# Designing an antibody against the PCI domain of COP9 signalosome subunit 9

The target was the PCI domain of COP9 signalosome complex subunit 9 from Eremothecium gossypii.

Target sequence: EVLHAVLDPKAVHFKQFWLSSVDRDESELLEVLCFGNYGDLNAIQSCEEWKDAIESKLRTLTLLGLCEVPSELEYDQAMASCCIPDDVILEQRMVELQAQVHFQLDSVGRRIKVLR

Starting antibody Fv: VH: DVQLQESGPSLVKPSQTLSLTCSVTGDLDSIANLSWIRKFPGNRLEYMGYVFYSGSTYYNPSLKSRISITRDTSKNQYYLDLNSVTTEDTATYYCANFRLDYWGQGTLVTVSA VL: DIVLTQSPATLSVTPGNSVSLSCRASQSVNAILHWYQQKSHESPRLLIKYASTRVSGIPSRFRGRGRGTRFRLSINSVETEDFGMYFCQQGFNLPKTFGGGTKLEIK

Computed backbone of the complex, before any changes:
Amino acid sequence: EVLHAVLDPKAVHFKQFWLSSVDRDESELLEVLCFGNYGDLNAIQSCEEWKDAIESKLRTLTLLGLCEVPSELEYDQAMASCCIPDDVILEQRMVELQAQVHFQLDSVGRRIKVLR
Amino acid sequence: DVQLQESGPSLVKPSQTLSLTCSVTGDLDSIANLSWIRKFPGNRLEYMGYVFYSGSTYYNPSLKSRISITRDTSKNQYYLDLNSVTTEDTATYYCANFRLDYWGQGTLVTVSA
Amino acid sequence: DIVLTQSPATLSVTPGNSVSLSCRASQSVNAILHWYQQKSHESPRLLIKYASTRVSGIPSRFRGRGRGTRFRLSINSVETEDFGMYFCQQGFNLPKTFGGGTKLEIK
């Protein structure tokens, strides 16, 4: 259930899973997904077989968190904040967030303009 | 909006247990887990640990077995116990949420004979 | 533990002038580094998250930059309400750690 949402690259809303959670192991995962960032990956001590998928989701959720207010993000800064290794992956993840964030990508200037 | 408030004794004798409460009010959907941080004289901040809503904890290794962080979800209260205190534990103690963007006002605890 | 070293320890400035505060990490924290302001008798207030992203409601005169091990907080045209302590904090590894602080005071 929750792990299906972790695997879905477009799923970013975990609050309802957390509010309805009764499983301790999923509760820790959900608390980090709802309230944490990439740096909190090691706070999750269960779900070892899903670790790569959880890590990938935390990178995306951290990127979404950078976009909370209108701003301009340099690619190098966003990539460092989210531990994303290259421009192509960064741009792909921004496209996956189009339902949540209004933005413009400047691939030449390597900037993300967060509009709203 | 969420409000955090620390409470407890301001004076504790050496070798006793320091016990503090953090009370949470407001939008409880914004607070799932809680951290304790302390600020020593001289402005050094130390992250002490956290407790998840589930009751699972992390403790800074520097505090090892002296620290216990617990919670009572029915009261929206979180607790810090620090055992066997010395004058080195004199500090202002804060509770804060997991992201450390909501902080309580802090409470000064002096450890003195 | 990741050690954060802030410099200078104290910075005296006349309101209207600009300042830059440094934070150096003992190992890379990528950009998972945050800046807090703490005024006398107040709790810390988050200003900048992820090295460069201002929290909602923080004036644009506060700007953060950096990645890896070297970070700066700039305050353009310091105002009287800006005086106080400034701390950096890394969230890349547990335990989360704080810098020793820079005191910004009136000249």
């Amino acid at each position: 259930e929750v792990l299906h949402a972790v695997l879905d690259p477009k799923a970013v809303h975990f609050k309802q899973f957390w509010l309805s959670s009764v499983d301790r192991d999923e509760s820790e995962l959900l608390e980090v997904l709802c309230f944490g960032n990439y740096g909190d990956l090691n706070a999750i001590q269960s779900c070892e077989e899903w670790k790569d998928a959880i890590e990938s989701k935390l990178r995306t959720l951290t990127l979404l968190g950078l976009c909370e207010v209108p701003s301009e993000l340099e690619y190098d800064q966003a990539m460092a904040s989210c531990c994303i290794p290259d421009d192509v992956i960064l741009e792909q993840r921004m496209v996956e967030l189009q339902a949540q964030v209004h933005f413009q990508l400047d691939s030449v200037g390597r900037r993300i303009k967060v509009l709203r | 909006d969420v409000q955090l408030q620390e409470s407890g004794p301001s004076l504790v004798k050496p070798s006793q247990t320091l016990s503090l409460t953090c009370s949470v009010t407001g939008d409880l959907d914004s607070i799932a887990n809680l951290s304790w941080i302390r600020k020593f004289p001289g402005n050094r901040l130390e992250y002490m640990g956290y407790v998840f809503y589930s009751g699972s904890t992390y403790y800074n290794p520097s505090l090892k077995s002296r620290i216990s962080i617990t919670r009572d979800t029915s009261k929206n209260q979180y607790y810090l116990d620090l055992n066997s205190v010395t004058t080195e534990d004199t500090a202002t103690y804060y509770c804060a949420n997991f992201r450390l963007d909501y902080w309580g006002q802090g409470t000064l605890v002096t450890v003195s004979a | 533990d990741i050690v954060l070293t802030q410099s200078p320890a104290t910075l005296s400035v006349t309101p209207g002038n600009s300042v830059s505060l440094s934070c150096r990490a003992s190992q890379s924290v990528n950009a998972i580094l945050h800046w807090y302001q703490q005024k006398s008798h107040e709790s810390p207030r988050l200003l900048i998250k992820y090295a460069s992203t201002r929290v909602s409601g923080i004036p644009s005169r506060f700007r953060g930059r950096g990645r890896g091990t070297r970070f700066r907080l700039s305050i353009n045209s310091v105002e009287t309400e800006d005086f106080g302590m400034y701390f950096c904090q890394q969230g890349f590894n547990l335990p989360k750690t704080f810098g020793g602080g820079t005191k910004l005071e009136i000249k």

The site was largely helical. The heavy chain faced W18, E28, E31, F35 and D40, while the light chain faced N37, L66, E68 and the region around A80. Antibody residues carry H: (heavy) or L: (light), target residues have no prefix, and numbering is sequential along each chain. All structures and binding effects here were predicted by computation, not measured experimentally.

## H:I31L and H:S56E

H:I31 in CDR-H1 grazed W18, and H:S56 in CDR-H2 hydrogen-bonded to E28. Predicted affinity fell relative to the starting design. The leucine made no steady contact, and the glutamate left E28 to pair with R24. An acid probably suited this acidic neighborhood poorly.

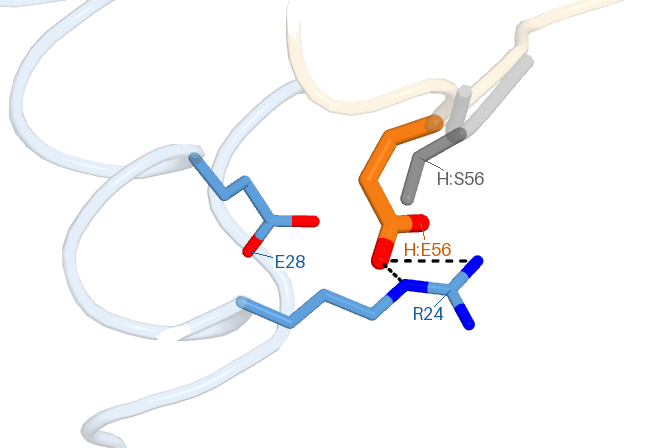
H:S56E is shown with R24 and E28, the old side chain in gray, the new in orange and target residues in blue. These views use one predicted model apiece and draw its polar contacts as dashes; the text follows the consensus of the predictions, so the two can differ.

## H:Y53R and H:S56R

In CDR-H2, H:Y53 made a backbone hydrogen bond to E31, and H:S56 bonded to E28. The calculation favored this variant, which became the current lead. H:R53 kept the backbone bond and leaned on W18, while H:R56 formed salt bridges with D25 and E28. Complementary charge likely helped.

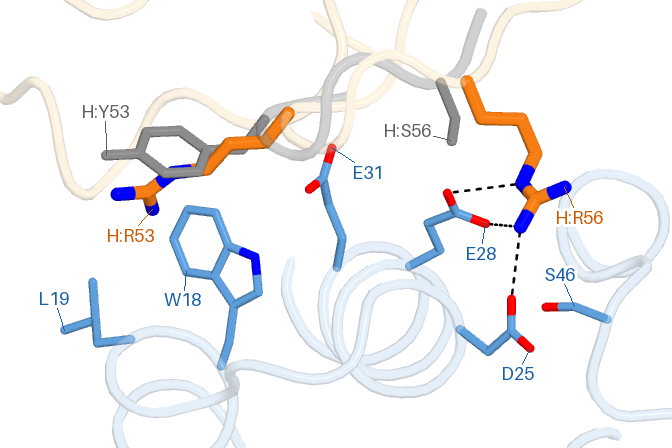
H:Y53R and H:S56R appear with W18, D25, E28 and E31.

## L:A31S and L:I32F

In CDR-L1, L:A31 lay against A80 and S81, bonding backbone to backbone with A80, and L:I32 touched G39. The pair was predicted to be severely damaging. The serine lost the backbone bond, and the phenylalanine spread across Y38, G39 and S81, displacing contacts perhaps, since L:Y50 no longer touched S81.

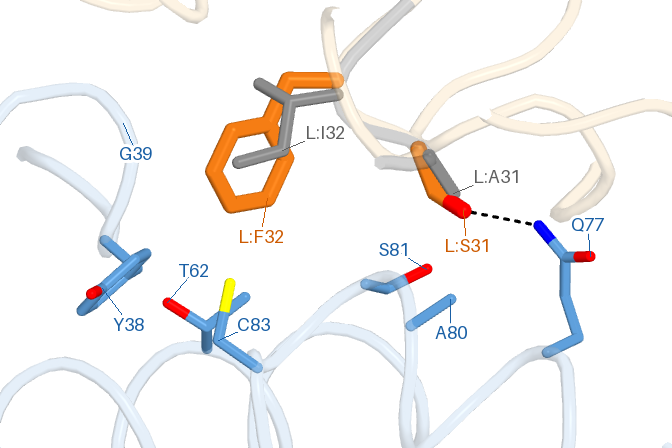
L:A31S and L:I32F appear with Y38, G39, A80 and S81.

## H:S54E and H:R99H

H:S54 in CDR-H2 hydrogen-bonded to E28, and H:R99 in CDR-H3 bonded to the F35 backbone. Predicted affinity fell sharply. The glutamate traded E28 for a salt bridge with R24, while the histidine bonded to the F35 and G36 backbones. Adding an acid and removing an arginine may have been costly against an acidic surface.

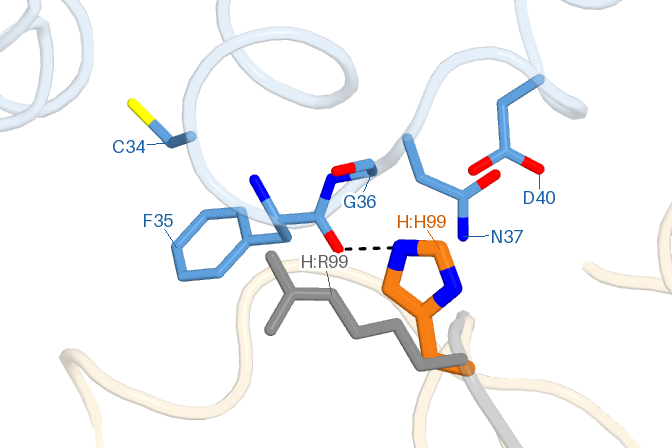
H:R99H is shown with F35, G36 and N37.

## H:F52N and H:S54R

H:F52 in CDR-H2 covered E28, E31, V32 and A43, beside the bond from H:S54 to E28. These swaps were disfavored by the calculation. The asparagine contacted only E31, and the arginine turned toward S21, V22, R24 and S27. Losing both the aromatic packing and the E28 bond probably outweighed the new contacts.

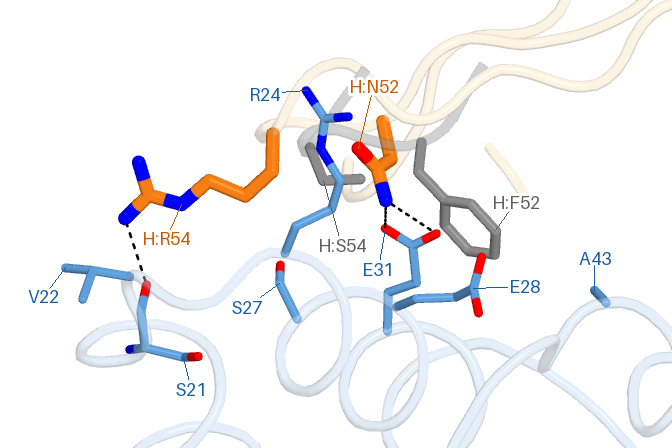
H:F52N and H:S54R appear with S21, R24, E28 and E31.

## H:F98Y and L:S52N

H:F98 in CDR-H3 rested on V32, F35, G36 and D40, and L:S52 in CDR-L2 touched Q77. This variant was predicted to be deleterious. The asparagine still touched Q77, but the tyrosine contacted only D40, through packing and a hydrogen bond. L:K96 also lost its salt bridge to D40, so the new bond may have been a poor exchange.

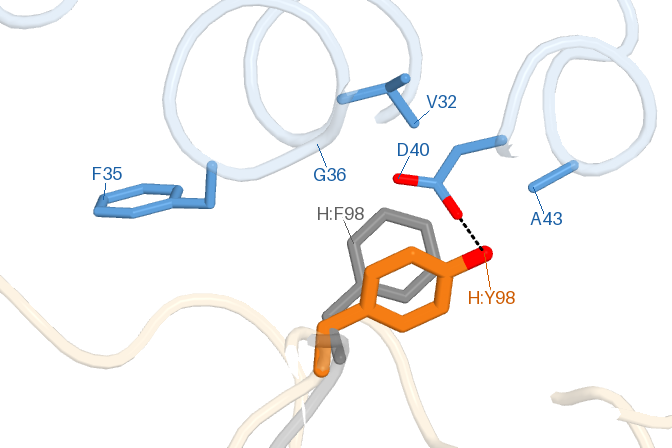
H:F98Y is shown with V32, F35, G36 and D40.

## H:L28S and H:A32G

In CDR-H1, H:L28 had no lasting target contact, while H:A32 sat against W18, E31 and F35. Predicted affinity rose, making this the current lead. The serine stayed clear of the target, and the glycine only skimmed those residues. The contacts did not explain the gain, though glycine may have eased the loop's fit.

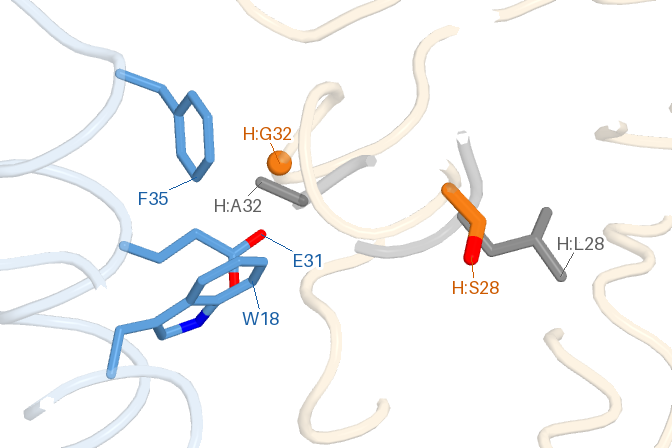
H:L28S and H:A32G appear with W18, E31 and F35.

## H:N33L and H:S54T

H:N33 in CDR-H1 made a backbone hydrogen bond to E31, and H:S54 bonded to E28. The swaps were predicted to be advantageous and were carried forward. Both bonds survived, the leucine added packing against E31, and the threonine gained a backbone bond to R24. H:R56 left D25 and reached A43 and Q45. Extra packing with the polar contacts preserved probably helped.

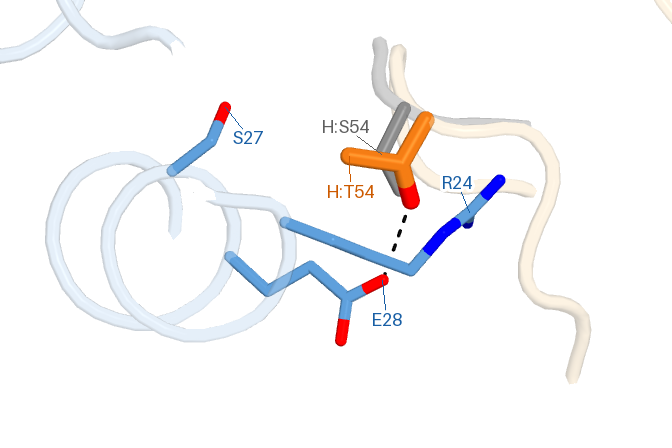
H:S54T is shown with R24, S27 and E28.

## H:R99M and L:Y50R

H:R99 bonded to the C34 and F35 backbones. L:Y50 in CDR-L2 bonded to N37 and lay against T62, L66 and S81. The calculation strongly disfavored this variant. Methionine, whose side chain cannot donate hydrogen bonds, kept only packing. The arginine touched L66 and took over the G65 backbone bond from framework residue L:K49. Either lost anchor could have caused the drop.

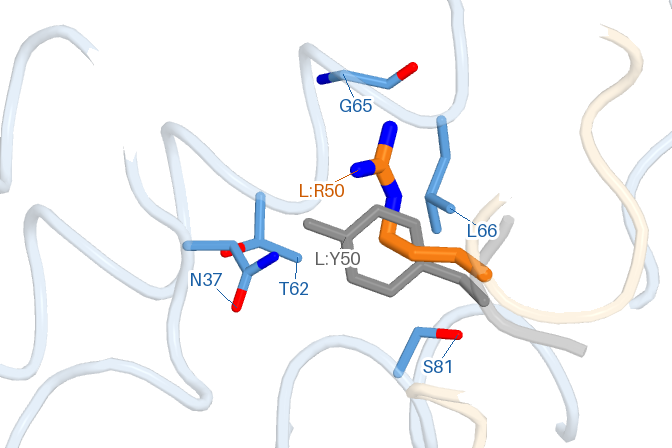
L:Y50R is shown with N37, T62, G65, L66 and S81.

## H:L33I, H:F98T and L:G91A

H:L33 contacted E31, H:F98 rested on G36 and D40, and L:G91 in CDR-L3 brushed G39 and D40. The combination was predicted to be neutral and was not kept. The isoleucine added V32, while the threonine and alanine made little contact. H:Y50 gained a hydrogen bond to D40, possibly compensating for the missing ring.

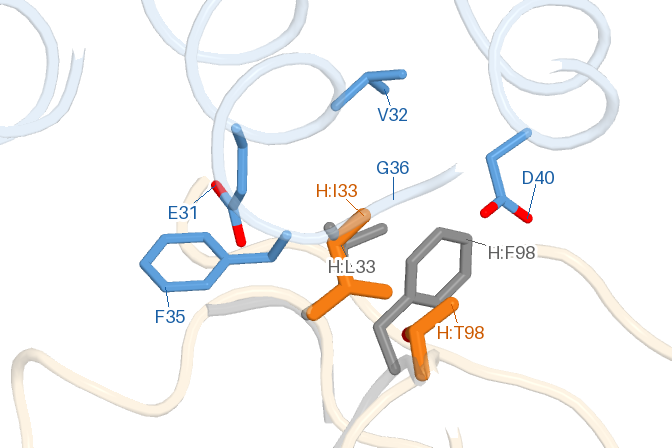
H:L33I and H:F98T appear with E31, V32, G36 and D40.

## H:G32D and H:T54S

H:G32 skimmed W18, E31 and F35, while H:T54 bonded to R24 and E28. Predicted affinity fell. The aspartate pressed against the glycine's neighbors, bringing its charge close to E31, and the serine lost the backbone bond to R24. Repulsion, the lost bond or both may have been responsible.

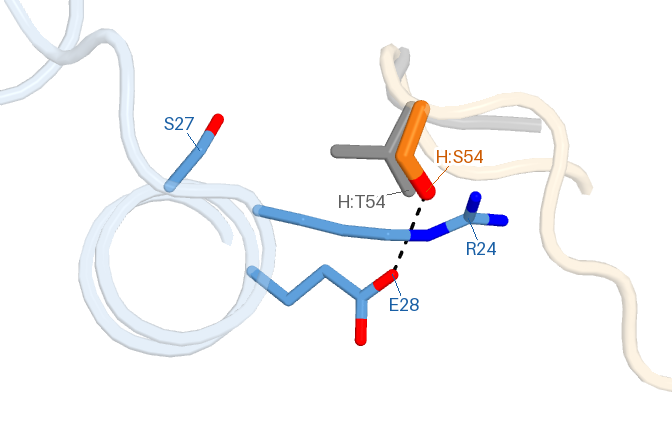
H:T54S is shown with R24, S27 and E28.

## H:I31M and H:G55E

H:I31 grazed W18 and F35, and H:G55 in CDR-H2 grazed R24. Both swaps together were predicted to be tolerated, without gain, so the current lead stood. Neither new side chain engaged the target appreciably, which probably explained the indifference.

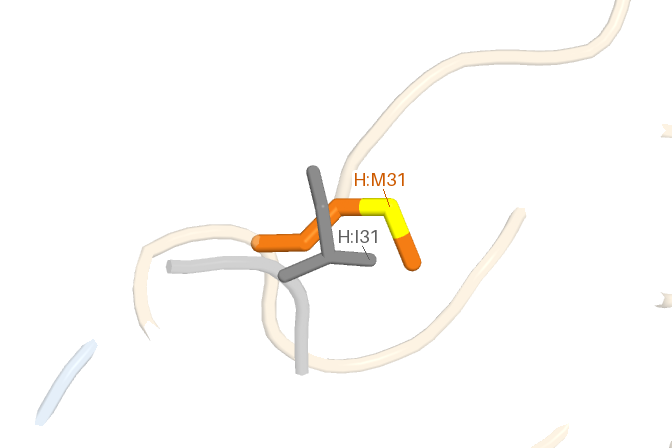
H:I31M is shown with no target residue near enough to draw.

## L:N30I and L:K96W

L:N30 in CDR-L1 lightly touched A80 and C83, and L:K96 in CDR-L3 lightly touched D40. This variant was predicted to be damaging. The isoleucine settled against Y38 and A80, while the tryptophan stayed marginal. The contacts offered no clear explanation, though a positive charge near D40 was gone.

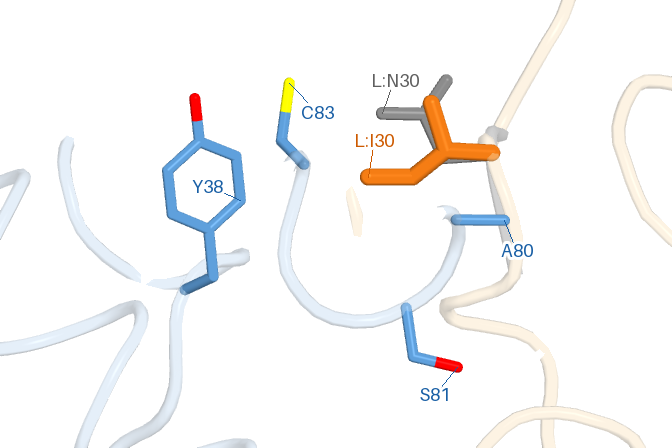
L:N30I is shown with Y38, A80 and C83.

## L:A31I, L:I32L and L:T53S

L:A31 lay against A80 and S81, L:I32 brushed the N37 loop and S81, and L:T53 in CDR-L2 touched L66. Predicted affinity was essentially unchanged, and the swaps were dropped. L:I31 reached Y38, L66, Q77 and S81, L:L32 met Y38, and L:S53 retained L66. Lost hydrogen bonds, including those of L:K49 and L:Y50, may have offset the added packing.

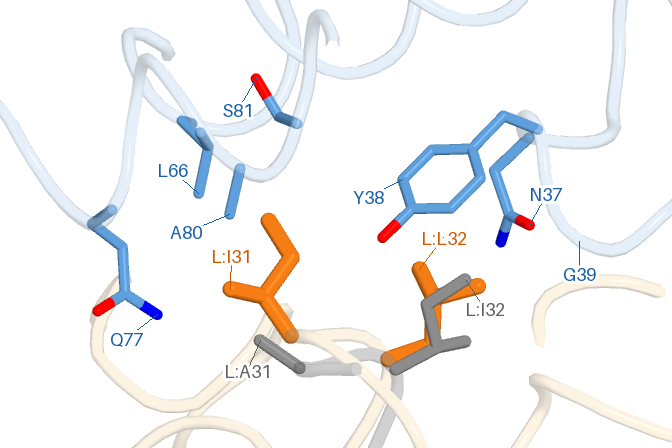
L:A31I and L:I32L appear with Y38, L66, Q77 and S81.

## L:A31G, L:S56A and L:F92Y

L:A31 contacted A80 and S81, L:S56 in CDR-L2 grazed V69, and L:F92 in CDR-L3 grazed G39. The variant was predicted to be beneficial and became the current lead. The glycine restored the backbone bond to A80, which had lapsed in an earlier lead, while the other two residues remained peripheral. Removing the methyl group plausibly let the backbones approach, although no swap was tested alone.

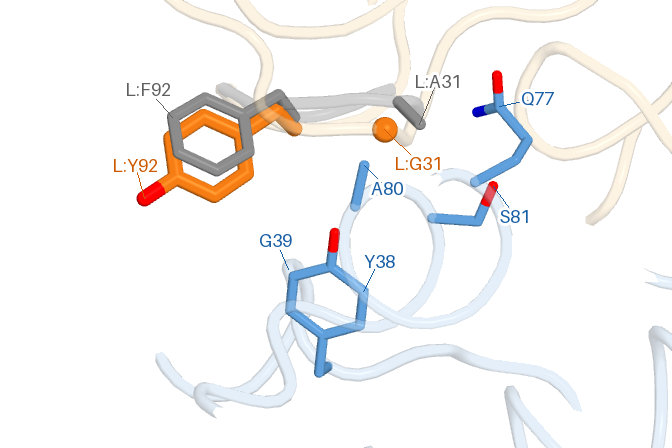
L:A31G and L:F92Y appear with Y38, G39, A80 and S81.

## The final design and what the target wants

That variant was the best overall, with a confidently modelled interface and predicted binding far better than at the start. It carried H:L28S, H:A32G, H:N33L, H:Y53R, H:S54T, H:S56R, L:A31G, L:S56A and L:F92Y.

Final sequence: VH: DVQLQESGPSLVKPSQTLSLTCSVTGDSDSIGLLSWIRKFPGNRLEYMGYVFRTGRTYYNPSLKSRISITRDTSKNQYYLDLNSVTTEDTATYYCANFRLDYWGQGTLVTVSA VL: DIVLTQSPATLSVTPGNSVSLSCRASQSVNGILHWYQQKSHESPRLLIKYASTRVAGIPSRFRGRGRGTRFRLSINSVETEDFGMYFCQQGYNLPKTFGGGTKLEIK

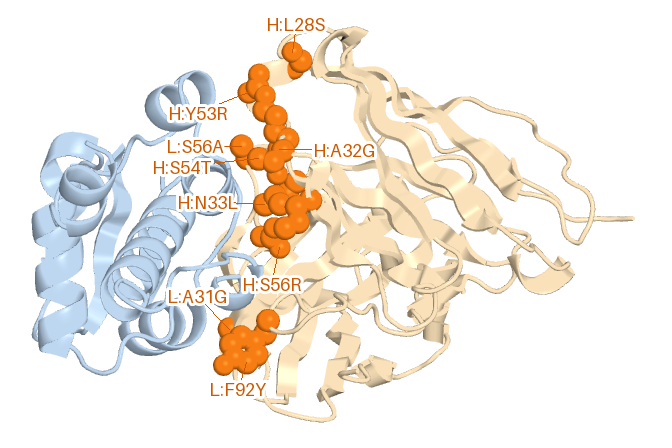
The final complex shows the target in pale blue, the binder in pale orange and the changed side chains as orange spheres.

Because swaps came in groups, individual preferences remained inferences. Around E28 and E31, the predictions favored arginines at H:53 and H:56, a small hydroxyl-bearing threonine at H:54, an aromatic ring at H:52 and an aliphatic side chain at H:33. At the center, they favored keeping H:R99 on the C34 and F35 backbones and L:Y50 between N37 and L66, with L:K49 paired to E68. Glycine featured in favored variants at H:32 and L:31, where a loop ran close to the target.

The predictions argued against acids at H:32, H:54 and H:56, even when a salt bridge to R24 formed. Arginine at H:54 or L:50, tyrosine at H:98, and phenylalanine at L:32 alongside serine at L:31 also appeared only in disfavored variants. Overall, the calculation favored well-placed positive charge and close backbone contact over simply adding bulk.